Mutating an antibody Fv against a bacterial SprT-like protein

The target is a bacterial SprT-like domain-containing protein, or possibly one domain of it: MQVRMLGKRWRLRFVLNLGANRGDCDAPDRRAKEIRVAAGLRGEERLEVLIHELVHAAGWHIDESFVERFAADAARVLWRLGYRDARRSAKERR

The starting Fv, with VH and VL each numbered sequentially, is: VH: EVQLVESGGGLVQPGGSLRLSCAASGYTFYIDYIHWVRQAPGKGLEWVARVFPLNGETSYNQKFKGRFTLSVDNSKNTAYLQMNSLRAEDTAVYYCARGAMAWWGQGTLVTVSS VL: DIQMTQSPSSLSASVGDRVTITCRSSQSIQNRFGRNLLHWYQQKPGKAPKLLIYTASRLESGVPSRFSGSGSGTDFTLTISSLQPEDFATYFCSQSLSTPYTFGQGTKVEIK

Here is the predicted structure of the unmutated complex.
Amino acid sequence: MQVRMLGKRWRLRFVLNLGANRGDCDAPDRRAKEIRVAAGLRGEERLEVLIHELVHAAGWHIDESFVERFAADAARVLWRLGYRDARRSAKERR
Amino acid sequence: EVQLVESGGGLVQPGGSLRLSCAASGYTFYIDYIHWVRQAPGKGLEWVARVFPLNGETSYNQKFKGRFTLSVDNSKNTAYLQMNSLRAEDTAVYYCARGAMAWWGQGTLVTVSS
Amino acid sequence: DIQMTQSPSSLSASVGDRVTITCRSSQSIQNRFGRNLLHWYQQKPGKAPKLLIYTASRLESGVPSRFSGSGSGTDFTLTISSLQPEDFATYFCSQSLSTPYTFGQGTKVEIK
């Protein structure tokens, strides 16, 4: 899936094996750069990890303390408002 | 391009005070942390403090709490390190750094000596 | 506070040598996302530190490919695959998992 963060293009992938990582993001100056999220993540955690990697894509060297706090807070707000991944939403709404 | 320029270093007597400045340019100042890191002559690096300029939130190395105060002036894209009750062991080059410390200034020397 | 211990404190090497520097943290510096918040810096005399490796293994833009980082949790390695004249410097690891952020004591790489 192609996505855009602050005018730069990325391939967003949900991958079966990221080792110990729940998410990962290539440097913005790389050619053919990816954002990767572990495919096994569910619910609010999946949303949080996705947001965490999107923030790294937009602000590569932003301090990790900010990225973690922002991703947790943003995921919580969106989850409480009912935002879900459409491919998973029927089960998670329950 | 991102630039950080420290100033305000110099010679000061023990017990004295000094204010260091970190003037930032080439990015949106208020959205990223500014850190102060020091290095005594011939020694390693020591993290002093950070501030998030958007909201003024600070964190200090406990070693310096009460003596050093970090603040910002967003209208000047500048962070300040106020150092009080200076001691000989505070003699060091003081660097400012941005974000996850990927950008550093050139450093400013503080010498605390009688 | 998380202590960072580098080894060795200094080494002498020739141009073309493979150089390995280790860094050990007193506790895991991997966050809940799986990121290892371990960074490597190069510092030359009279200059500010320069970031080489971000989050254990990511090479910074403009840094030669002979530099690489590996490791996870508490044990990390910086490798220079073929040492060049411009690589003689002091190298520091750091952690940014929790404040106070801390640095290793440094490893000085000298020409033999």
């Amino acid at each position: 899936m192609q996505v855009r963060m602050l005018g730069k293009r990325w391939r967003l992938r949900f991958v079966l094996n990221l080792g110990a990582n729940r998410g990962d993001c290539d440097a913005p100056d790389r050619r053919a750069k990816e954002i990767r999220v572990a495919a096994g993540l569910r619910g609010e955690e999946r949303l949080e990890v996705l947001i965490h990697e999107l923030v790294h894509a937009a602000g590569w060297h932003i301090d990790e303390s900010f990225v973690e706090r922002f991703a947790a807070d943003a995921a919580r707000v969106l989850w409480r408002l009912g935002y879900r991944d459409a491919r998973r939403s029927a089960k998670e709404r329950r | 391009e991102v630039q950080l320029v420290e100033s305000g270093g110099g010679l000061v007597q023990p017990g004295g005070s000094l204010r260091l400045s970190c003037a930032a340019s080439g990015y949106t100042f208020y959205i990223d942390y500014i850190h102060w890191v020091r290095q005594a002559p011939g020694k390693g690096l020591e993290w002093v403090a950070r501030v998030f300029p958007l909201n003024g939130e600070t964190s200090y190395n406990q070693k310096f709490k009460g003596r050093f105060t970090l603040s910002v002036d967003n209208s000047k894209n500048t962070a300040y390190l106020q150092m009080n009750s200076l001691r000989a062991e505070d003699t060091a080059v003081y660097y400012c750094a941005r974000g996850a410390m990927a950008w550093w200034g050139q450093g400013t020397l503080v010498t605390v000596s009688s | 506070d998380i202590q960072m211990t580098q080894s060795p404190s200094s080494l002498s090497a020739s141009v073309g040598d493979r150089v390995t520097i280790t860094c050990r943290s007193s506790q895991s510096i991997q966050n809940r996302f799986g990121r290892n918040l371990l960074h490597w810096y190069q510092q030359k005399p009279g200059k500010a530190p320069k970031l080489l490796i971000y989050t254990a293994s990511r090479l910074e833009s403009g840094v030669p490919s002979r530099f690489s980082g590996s490791g996870s949790g508490t044990d990390f390695t910086l490798t220079i695959s073929s040492l060049q004249p411009e690589d003689f410097a002091t190298y520091f690891c750091s952690q940014s998992l929790s404040t106070p952020y801390t640095f290793g004591q440094g490893t000085k790489v000298e020409i033999k």

All structures and binding effects here are computed, not measured.

The first design combines VH R50S with VL G34H, R58Y and S61T, and predicted affinity falls steeply. Originally, VH Arg50 and VL Arg58 form salt bridges with target Asp63 and Asp24, and VL Ser61 hydrogen-bonds to target Asp29. The mutant cannot be placed reliably, so stripping these acids of their partners is only a plausible cause. The starting Fv remains the working design.

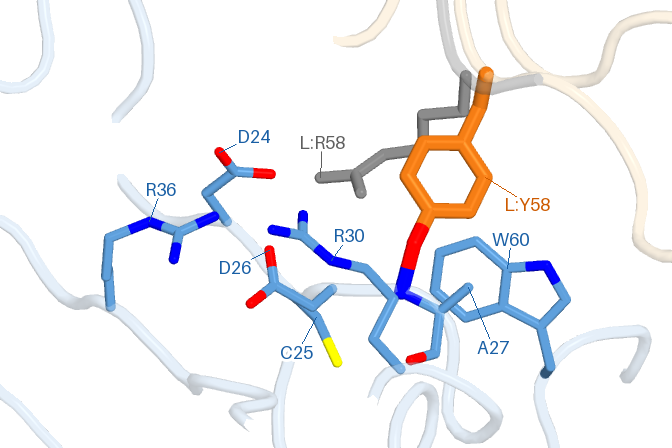
VL R58Y near target Asp24, Cys25 and Trp60, with the old side chain gray, the new one orange and target residues blue. Each close-up shows one of several predicted models, with close polar atoms joined by dashes; the discussion ignores those that don't recur across predictions.

With VL F33L, predicted affinity falls. The CDR-L1 phenylalanine lies against the target's helical residues Glu48, Val49, His52 and Glu68. Leucine keeps the backbone hydrogen bond to target Arg22 but packs only against His52, suggesting that this surface needs the broad ring.

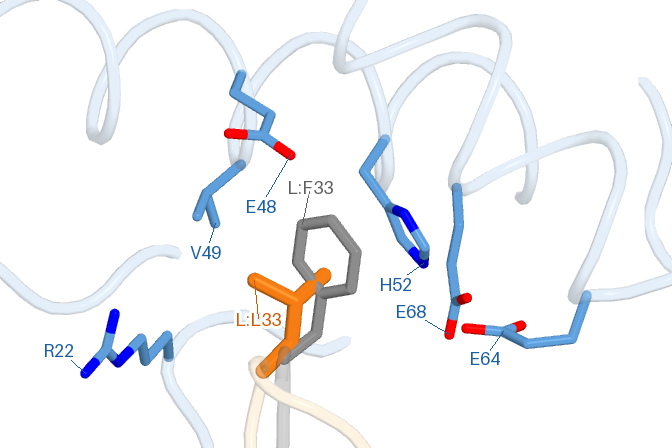
VL F33L among target Glu48, Val49, His52 and Glu68.

Pairing VH A100S and M101L in CDR-H3 makes predicted affinity rise. Serine keeps alanine's backbone hydrogen bond to target His61, and VH residue 101 has no lasting target contact in either form. The contacts do not explain the gain. Both mutations join the working design.

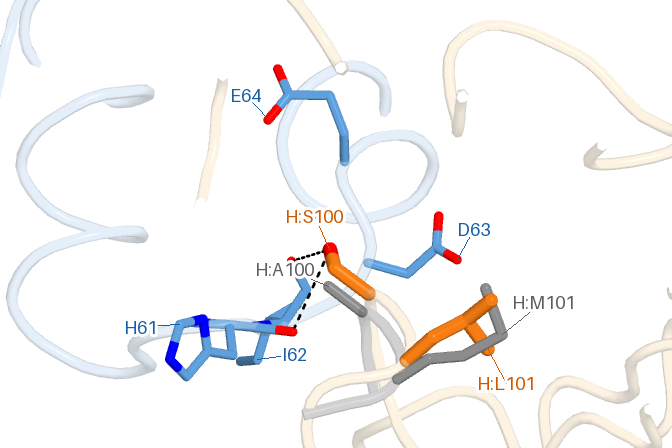
VH A100S and M101L with target His61 through Glu64.

VL Y101D, in CDR-L3, brings a large fall in predicted affinity. Tyrosine hydrogen-bonds to target Asp63, whereas aspartate makes no stable contact. The shorter side chain loses the hydrogen-bond donor, and its negative charge may also repel that acid.

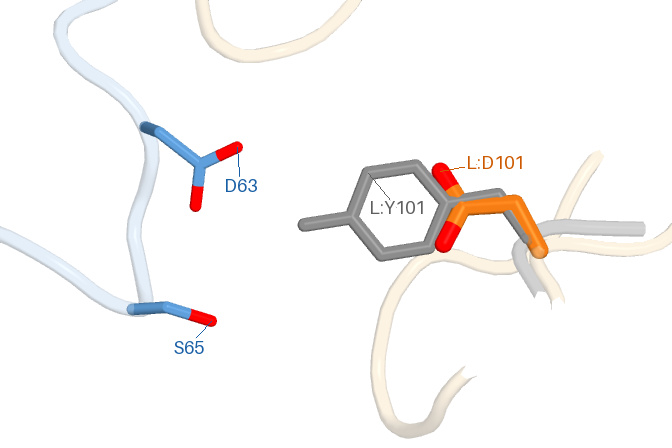
VL Y101D near target Asp63 and Ser65.

When VH I34T accompanies VL Q30L, N31S and R32K, predicted affinity falls sharply. Serine loses the hydrogen bonds from VL Asn31 to target Glu64 and Glu68. Lysine, though still positive, loses the salt bridge from VL Arg32 to target Glu48. Even conservative swaps can miss a partner, although the fall cannot be assigned to any one mutation.

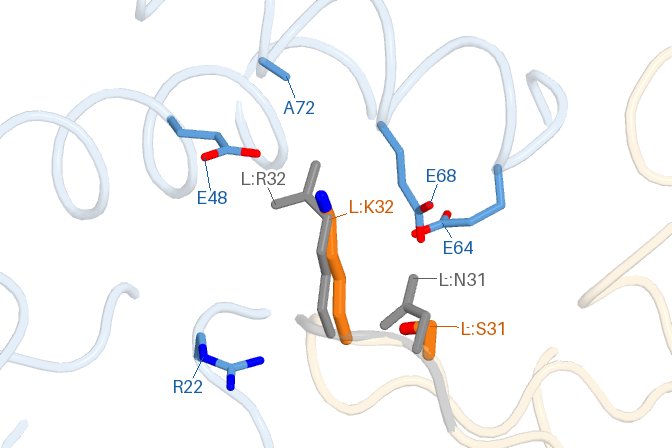
VL R32K and N31S near target Arg22, Glu48, Glu64 and Glu68.

For VH D32E with VL Y54W, predicted affinity falls. The framework tryptophan keeps tyrosine's packing against target Trp60 and His61 and adds a hydrogen bond. However, glutamate loses aspartate's bond to the target Asp63 backbone, and VH Tyr33 leaves target Ser65 and Phe66. These CDR-H1 losses may outweigh the new contacts.

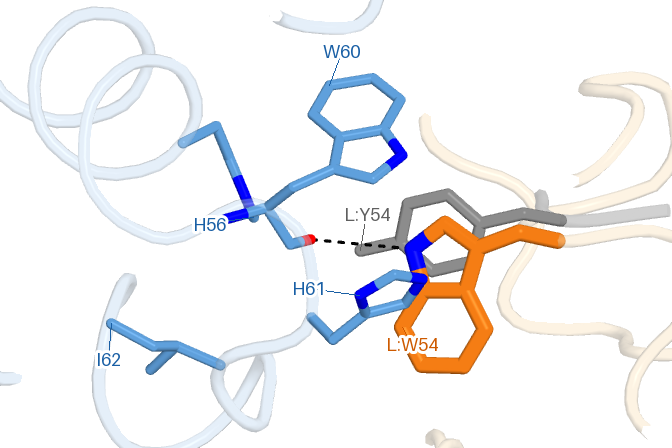
VL Y54W beside target Trp60 and His61.

The next design carries VH Y33R and E57Y with VL N31H and R58P. Predicted affinity falls far, and no dependable binding arrangement emerges. The mutations remove the VH Tyr33 ring from beside target Phe66, along with the charges that pair VH Glu57 with target Arg69 and VL Arg58 with target Asp24. Any of these could contribute.

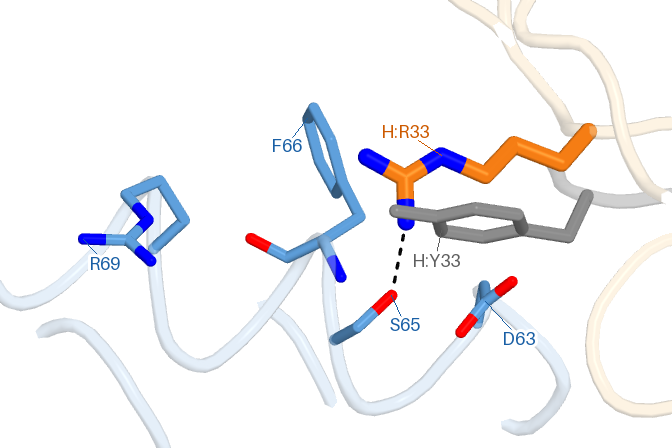
VH Y33R near target Asp63, Ser65, Phe66 and Arg69.

Combining VH G99Y and A102K with VL R35F and Y101K makes predicted affinity fall steeply. The new contacts are too uncertain to read. Phenylalanine cannot reproduce the salt bridge from VL Arg35 to target Glu53, and the bulkier CDR-H3 residues may crowd target His61.

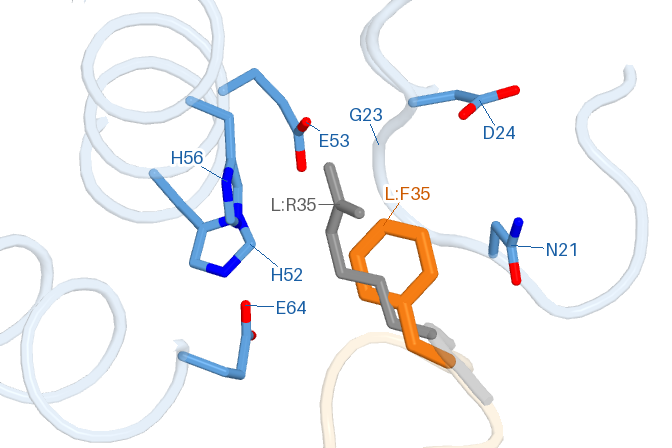
VL R35F near target His52, Glu53 and His56.

With VL Y101L, predicted affinity falls. Leucine has no hydroxyl to bond with target Asp63 and finds no other steady contact. The penalty is smaller than for aspartate, which fits one cost for losing tyrosine and another for adding negative charge.

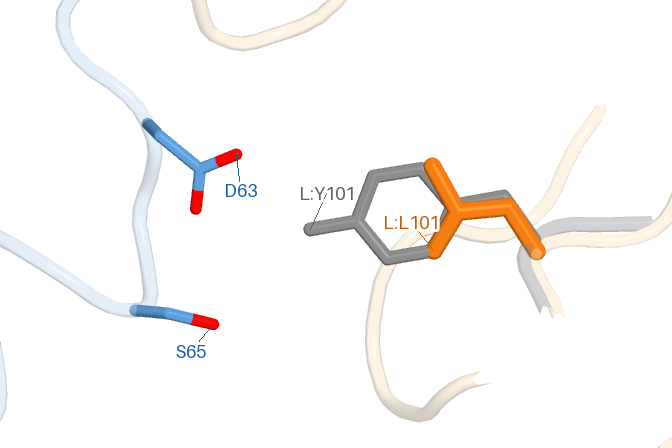
VL Y101L near target Asp63 and Ser65.

VH D32Y leaves predicted affinity about the same. Tyrosine extends the packing from target Ile62 to Gly59 and His61, and bonds to the backbone of target Trp60 instead of Asp63. Meanwhile, VH Tyr33 loses packing and VH Arg50 loses its salt bridge. The effects appear to cancel, and the mutation is set aside.

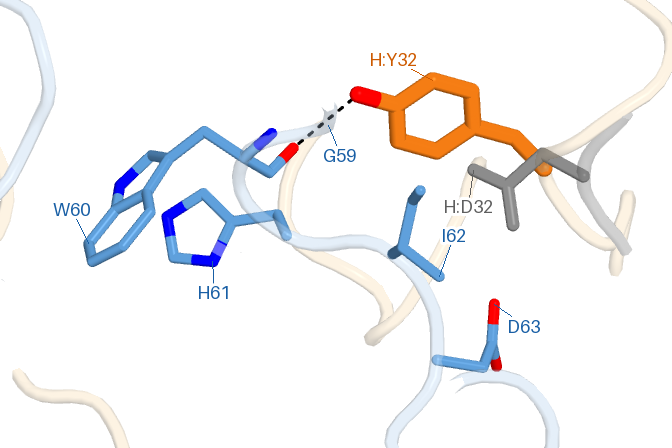
VH D32Y alongside target Gly59 through Asp63.

After VH F52L in CDR-H2, predicted affinity rises. Both side chains rest against target Phe66, so the contacts offer no clear reason. Leucine may simply fit this hydrophobic spot more comfortably, and it enters the working design.

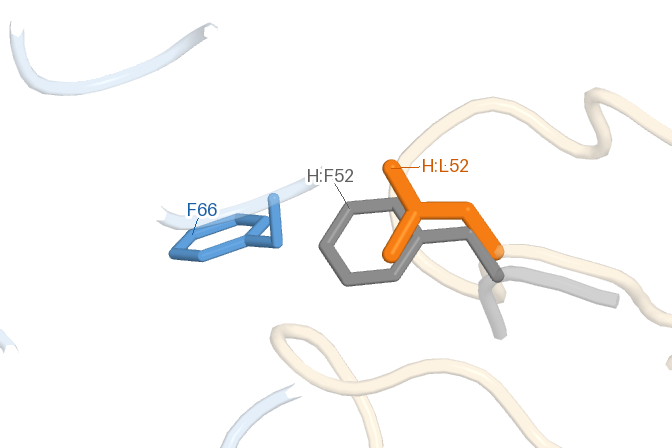
VH F52L beside target Phe66.

A design with VH R50L and G99I plus VL R58V and Y101H shows a large fall in predicted affinity. Its position on the target is unresolved. Hydrophobic residues replace the arginines that paired with target Asp63 and Asp24, probably a poor match for those acids, though the other mutations may matter too.

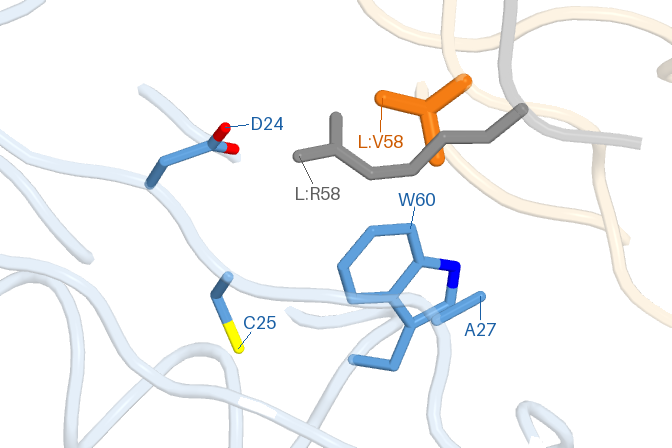
VL R58V near target Asp24, Cys25 and Trp60.

VH Y30L and D32Y come together with VL I29L and S96E, and predicted affinity rises. VH Tyr32 spreads across target Gly59 through Ile62 and bonds to the Trp60 backbone. VL Glu96 reaches the target Glu64 backbone, which serine did not, despite lying near the like charge of target Asp63. Neither new leucine contacts the target steadily. Since VH D32Y alone was neutral earlier, the gain probably involves its companions or the changed background. All four mutations are carried forward.

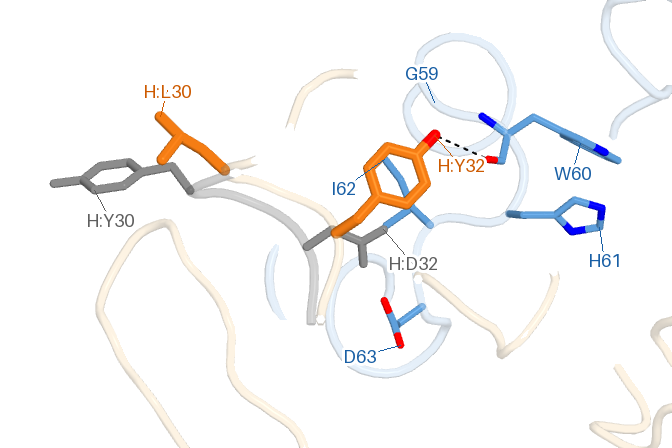
VH D32Y and Y30L with target Gly59 through Asp63.

With VH Y32V and VL N31I, predicted affinity falls sharply. Valine covers only target His61 and Ile62, and isoleucine cannot make asparagine's hydrogen bonds to target Glu64 and Glu68. The Fv also shifts, and VH Ser100 and Ala102 lose target His61, suggesting that one or both replaced residues help position it.

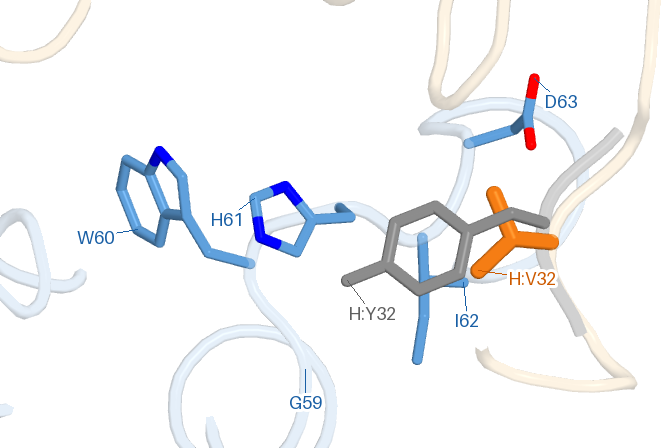
VH Y32V alongside target Gly59 through Asp63.

VL G34W, in CDR-L1, causes predicted affinity to fall. Glycine only grazes the target, while tryptophan packs against target Ala20 and Arg22. Yet VL Arg32 loses its salt bridge to target Glu68, and VL Arg58 its bond to the target Cys25 backbone. The added bulk seems to disturb more valuable polar contacts.

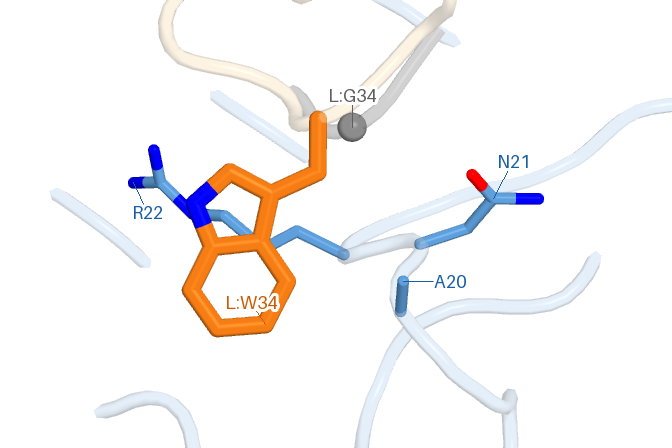
VL G34W beside target Ala20, Asn21 and Arg22.

Under VH R50Y, predicted affinity is essentially unchanged. In the working design this arginine has already lost its salt bridge and bonds only to target Ser65. Tyrosine gives up that bond, but VH Tyr33 takes it over, perhaps compensating. The arginine stays.

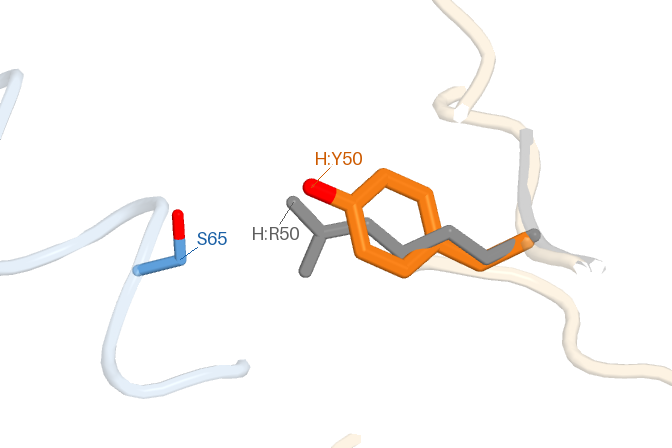
VH R50Y near target Ser65.

Adding VH I31N with VL N31P, E60N and S61K makes predicted affinity fall steeply. VH Asn31 largely loses isoleucine's packing against target Ile62 and Phe66. VL Pro31 drops the hydrogen bonds to target Glu64 and Glu68, and VL Lys61 the bond to target Asp29, while VL Asn60 still bonds to target His61. Several losses probably add up, and the working design stands.

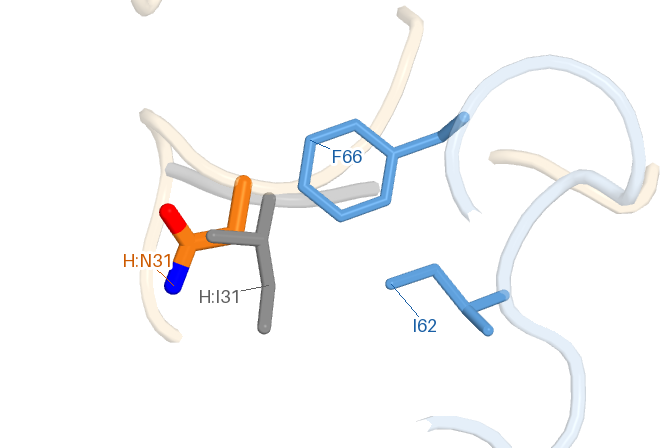
VH I31N near target Ile62 and Phe66.

The best design overall carries VH Y30L, D32Y, F52L, A100S and M101L with VL I29L and S96E, and its predicted affinity is far above that of the starting Fv: VH: EVQLVESGGGLVQPGGSLRLSCAASGYTFLIYYIHWVRQAPGKGLEWVARVLPLNGETSYNQKFKGRFTLSVDNSKNTAYLQMNSLRAEDTAVYYCARGSLAWWGQGTLVTVSS VL: DIQMTQSPSSLSASVGDRVTITCRSSQSLQNRFGRNLLHWYQQKPGKAPKLLIYTASRLESGVPSRFSGSGSGTDFTLTISSLQPEDFATYFCSQELSTPYTFGQGTKVEIK

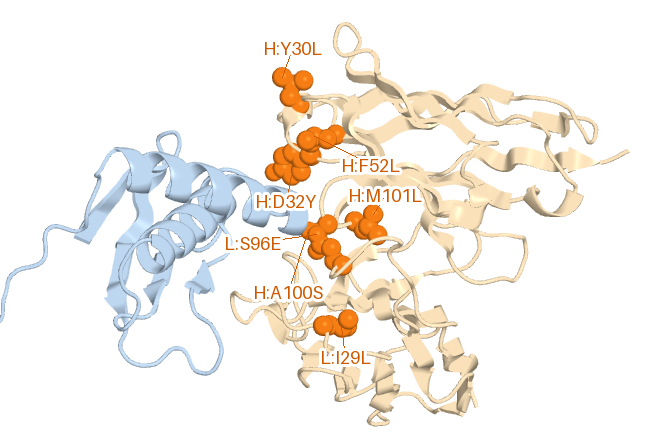
The final complex, with the target pale blue, the binder pale orange and side chains that differ from the start as orange spheres.

Against this target, the predictions favor well-placed partners for its acidic residues. VL Arg32, Arg35 and Arg58 pair with target Glu48, Glu53 and Asp24 respectively, and VL Asn31 bonds to target Glu64 and Glu68. Every design replacing VL Asn31 or Arg58 falls steeply in predicted affinity, though always alongside other mutations. VL position 101 prefers tyrosine to leucine or aspartate, even though its bond to target Asp63 is not evident in the final model.

For packing, the predictions favor a ring at VL Phe33 but leucine at VH position 52, so the same swap can have opposite effects at different sites. The target's Gly59 to Asp63 loop is covered by VH Ile31, Tyr32 and Tyr33 and VL Tyr54, with small CDR-H3 residues beside target His61. The changes to avoid are those that strip hydrogen-bond donors or positive charges from the target's acids, put a bulky residue like tryptophan at VL Gly34, or replace several established contacts at once.